Point variants of a minibinder against (R)-specific enoyl-CoA hydratase

The target is the (R)-specific enoyl-CoA hydratase from Pseudomonadota.

Target sequence: MSKLTNVTINEISIGQKATYTKTCTADDITLFAKVSGDVNPVHLDDEFAATTPFGKRIAHGMYTGALVSAALAVELPGPGTIYLGQELKFKAPVFINDEITVELEVETVREEKAIVGLKCTCTNQEGTVVAVGNATVMAPKKKMEVEAPALPSVTLG

Starting binder sequence: SAEARRLARQARQVLRQLQGLRERLARVMAEMARRGLDNPDLVRQKASIIGQLAALVKRFMALMKQLQRLGGPEFDEVFAEAMAMN

All structures and binding outcomes described here are computed rather than measured.

The first design carries N86L at the binder's C-terminus, where Asn86 rests against target Val42 and Thr52. The predicted verdict is that the mutation stabilizes binding, and this design becomes the incumbent. Leu86 keeps both contacts and also reaches target Phe54, while binder Met83 loses contact with target Ile58. A nonpolar side chain probably suits the valine and phenylalanine surface better than an amide does.

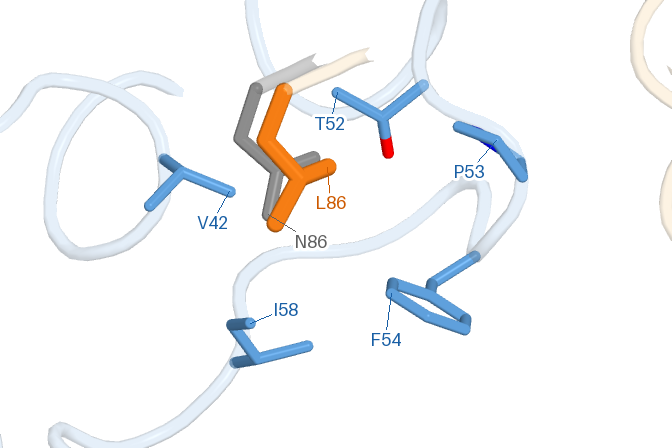
N86L is shown with the old side chain in gray, the new one in orange, and target Val42, Thr52, Pro53, Phe54 and Ile58 in blue. These views use one predicted model apiece and draw its polar contacts as dashes; the description keeps to bonds found in a majority of the models.

F79W alters binder helix 3, where Phe79 lies against target Phe54, Lys91 and Ala92. According to the prediction, it makes the binder far worse at holding the target, and the incumbent stands. The variant cannot be placed reliably on the target, so its contacts are unknown. The larger indole may not fit the space that the phenyl ring occupies.

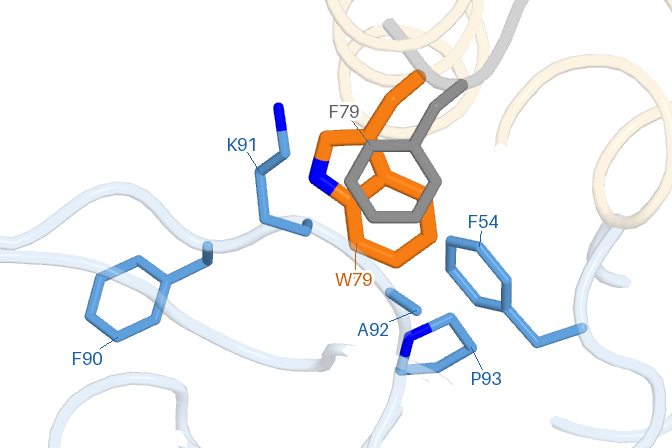
F79W is shown with target Phe54, Phe90, Lys91, Ala92 and Pro93.

L53F replaces a leucine in binder helix 2 that only grazes target Ala50 and Thr51. As modelled, the mutation is of little consequence for binding, and it is not kept. Binder Phe53 settles against target Thr51 and Thr52, but the closer contact brings no evident benefit.

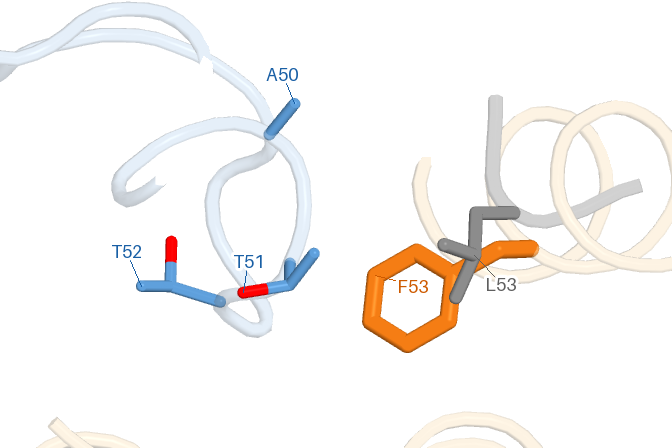
L53F is shown with target Ala50, Thr51 and Thr52.

L15Q falls in binder helix 1, where Leu15 contacts target Pro53. In the prediction, this variant looks like a far worse binder than the incumbent, and leucine stays. No dependable bound arrangement emerges. A polar amide probably covers the proline ring poorly, and it could also disturb packing between the binder's own helices.

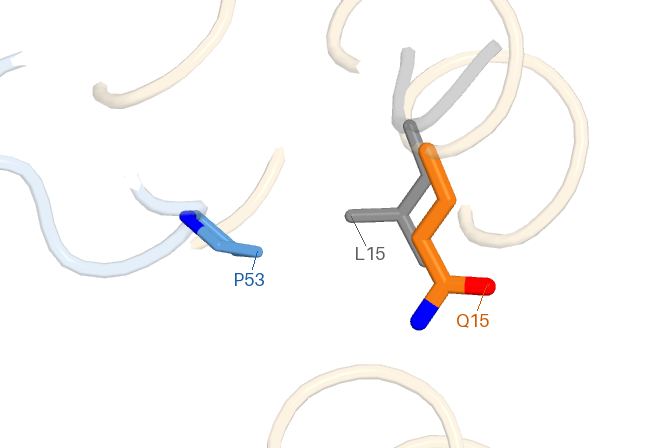
L15Q is shown with target Pro53.

I50F changes a residue of binder helix 2 that has no persistent contact with the target. Introduced into this binder, it is a large predicted improvement, and it joins N86L in the incumbent. Phe50 lies across target Glu47, Ala50 and Thr51. Binder Leu53 also comes to rest on target Thr51, while binder Arg22 loses a hydrogen bond to that residue's backbone. The longer aromatic side chain appears to reach a target helix that isoleucine cannot, widening the interface.

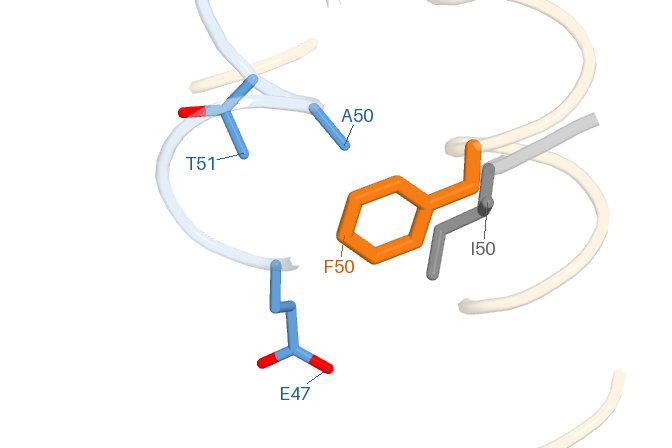
I50F is shown with target Glu47, Ala50 and Thr51.

R22N shortens Arg22 of binder helix 1, which leans on target Thr51. The variant is expected to keep roughly the affinity of the incumbent and is not carried forward. Asn22 forms a hydrogen bond to the backbone of target Thr51, perhaps exchanging one modest interaction for another.

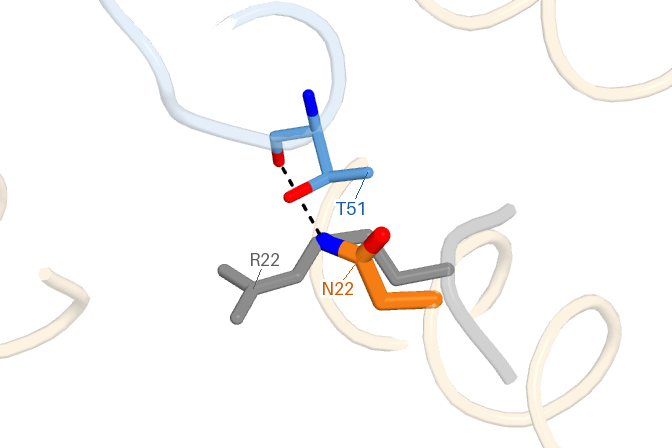
R22N is shown with target Thr51.

K46H replaces Lys46 of binder helix 2, the salt-bridge partner of target Glu47. The computed verdict is that it destabilizes binding, so lysine is retained. His46 makes no lasting contact with the target. Histidine is shorter and mostly uncharged at neutral pH, which probably leaves it unable to pair with the carboxylate.

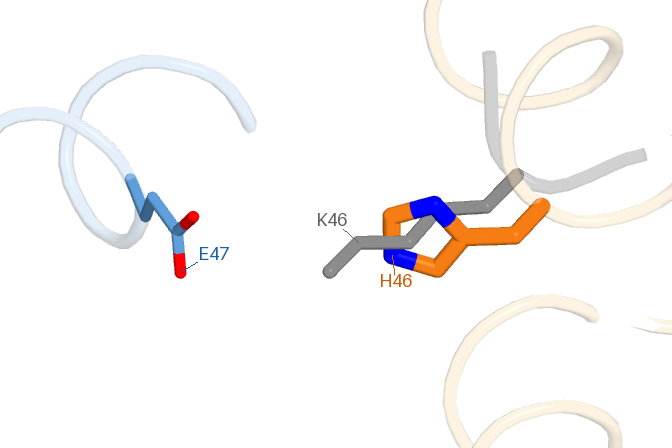
K46H is shown with target Glu47.

L18E alters binder helix 1, where Leu18 sits against target Pro53. The prediction has this mutation weakening the binder's hold on the target, and it is set aside. Glu18 still contacts the proline. Binder Arg22 regains its hydrogen bond to the backbone of target Thr51, and binder Leu53 loses its packing on that threonine. Since the proline contact survives, the likely cost lies in partly burying a charge against a nonpolar ring.

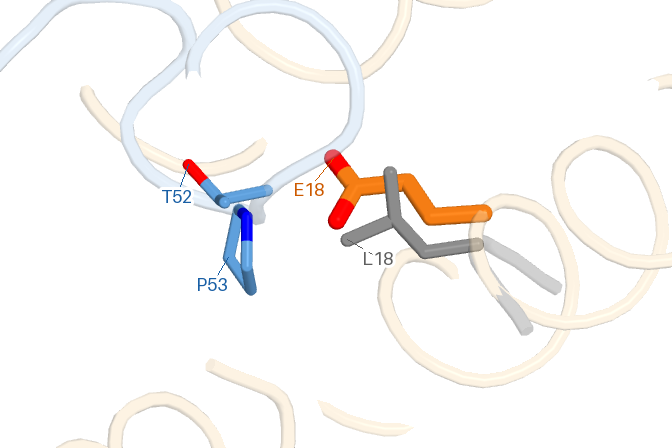
L18E is shown with target Thr52 and Pro53.

M61I changes Met61 of binder helix 2, which nestles against target Phe54, Pro93 and Phe95. On the computed evidence it is a loss for binding, and the incumbent is unchanged. Ile61 only brushes target Pro53 and Phe54, although binder Lys65 gains a salt bridge with target Glu126. Isoleucine branches close to the backbone and may be too short and rigid to follow methionine toward this hydrophobic cluster.

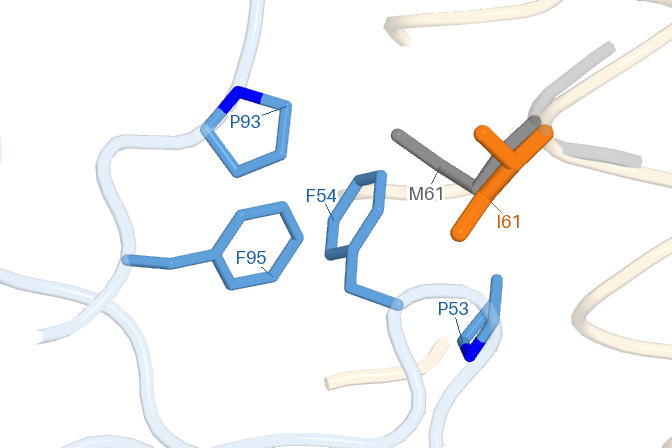
M61I is shown with target Pro53, Phe54, Pro93 and Phe95.

Q68I replaces Gln68 of binder helix 2, which hydrogen-bonds to the backbone of target Lys91 and Val129. The modelled variant looks like neither a better nor a worse binder than the incumbent, and glutamine stays. Ile68 makes only glancing contact with target Thr128 and Val129. The lost hydrogen bonds may contribute little overall, since water can satisfy the same groups.

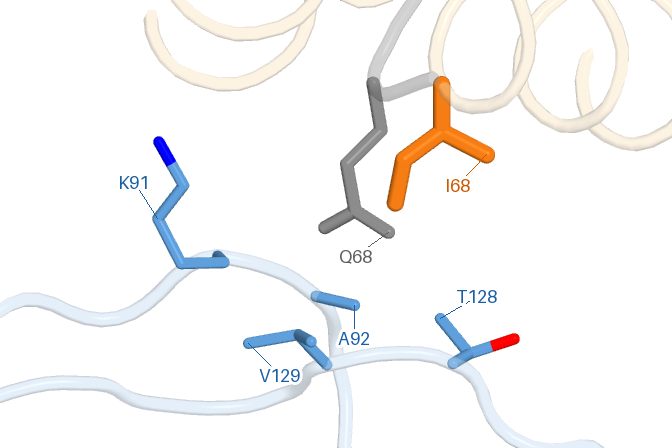
Q68I is shown with target Lys91, Ala92, Thr128 and Val129.

F50N exchanges binder Phe50, which covers target Glu47, Ala50 and Thr51, for an asparagine. Placed in the incumbent, it is a predicted setback for binding, and phenylalanine is retained. Asn50 has no stable contact with the target. Binder Arg22 gains a hydrogen bond to the backbone of target Thr51, and binder Lys65 pairs with target Glu126, but these do not appear to compensate. Together with the isoleucine result, this suggests that the position needs a side chain large enough to reach the target helix.

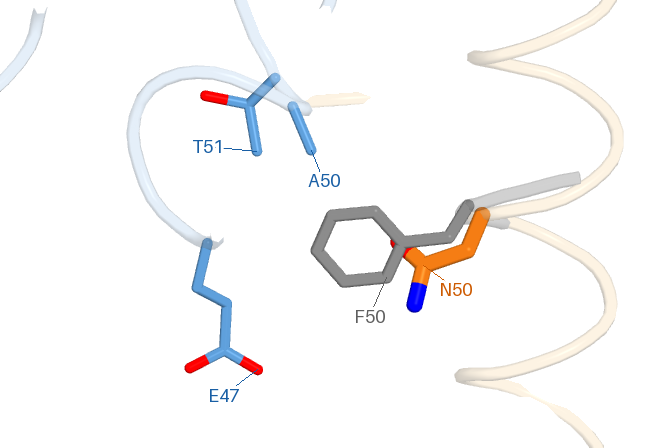
F50N is shown with target Glu47, Ala50 and Thr51.

K65R alters Lys65 of binder helix 2, which in the incumbent lightly touches target Glu126 and Thr128. Predicted affinity stays about the same, and the mutation is not adopted. Arg65 finds no consistent partner on the target, and there is probably little to lose at this position.

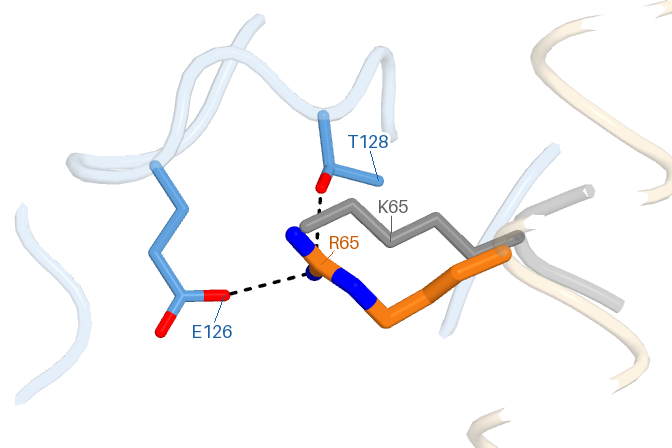
K65R is shown with target Glu126 and Thr128.

M61L substitutes leucine for binder Met61, which contacts target Phe54, Pro93 and Phe95. The predicted verdict is neutral for binding, and methionine remains. Leu61 skims target Pro53, Phe54 and Phe95, and binder Lys65 forms a salt bridge with target Glu126. That bridge also appears with isoleucine, and both replacements loosen the packing, so the contacts do not fully explain their different outcomes. Leucine may benefit from its remaining reach to target Phe95, or from suiting a helix better than a β-branched residue does.

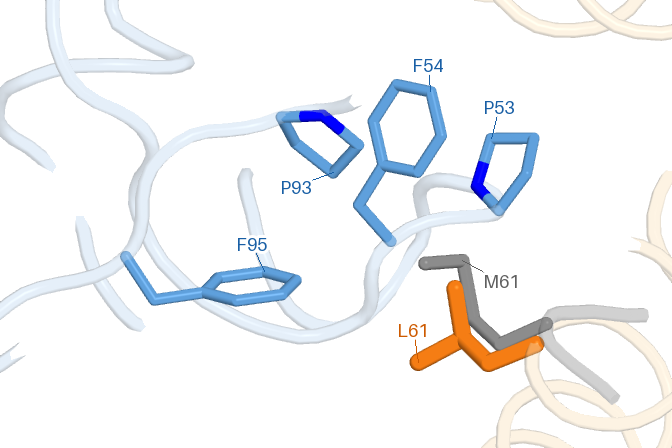
M61L is shown with target Pro53, Phe54, Pro93 and Phe95.

K65N puts a short, uncharged side chain in place of binder Lys65, which grazes target Glu126 and Thr128. According to the prediction, the binder is no better or worse at holding the target, and the incumbent stands. Asn65, like arginine, has no sustained target contact, which suggests that neither length nor charge matters much here.

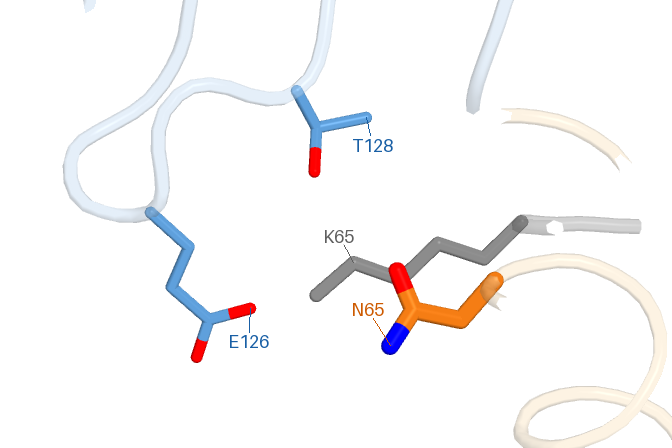
K65N is shown with target Glu126 and Thr128.

F75H changes Phe75 of binder helix 3, which rests on target Lys91. As modelled, it is a gain for binding, and this design becomes the incumbent. His75 keeps the packing and adds a hydrogen bond to the backbone of target Lys91. Elsewhere, binder Lys65 forms a salt bridge with target Glu126, and binder Gln68 packs against target Val129. The imidazole probably helps by combining a flat ring with a polar group, though the neighbouring adjustments may contribute.

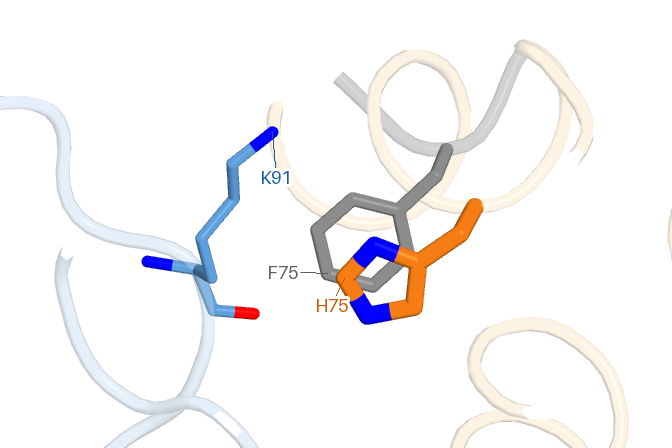
F75H is shown with target Lys91.

The best design overall carries I50F, F75H and N86L. It is predicted to bind far better than the starting design, and its interface is modelled with confidence.

Final binder sequence: SAEARRLARQARQVLRQLQGLRERLARVMAEMARRGLDNPDLVRQKASIFGQLAALVKRFMALMKQLQRLGGPEHDEVFAEAMAML

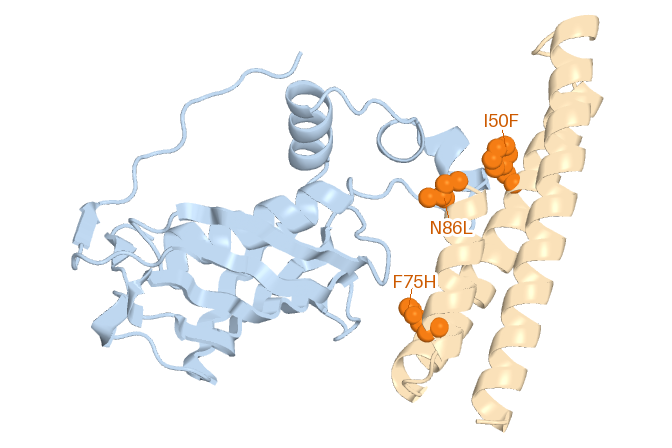
The final complex is shown with the target in pale blue, the binder in pale orange, and the side chains changed by I50F, F75H and N86L as orange spheres.

The predictions favor a binder that surrounds target Pro53 and Phe54 with nonpolar side chains. Binder Leu15 and Leu18 cover the proline, while Met61, Phe79 and Leu86 meet the phenylalanine and its neighbours, with leucine an acceptable alternative at position 61. Binder Val57, Phe60, Ala82, Met83 and Met85 complete this surface in the model, although no design varies them. Around this centre, the preferred binder residues are a large aromatic at position 50 to span target Glu47, Ala50 and Thr51, a lysine at 46 to pair with target Glu47, and a histidine at 75 to pack against target Lys91 and bond to its backbone.

The predictions disfavor glutamine at binder position 15 and glutamate at 18, which argues for keeping polar groups off target Pro53 at these sites. They also disfavor the bulk of tryptophan at binder position 79, β-branched isoleucine at 61, histidine at 46 and shorter side chains at 50. Binder positions 22, 53, 65 and 68 tolerate the substitutions tried, so a contact gained or lost there need not change predicted binding.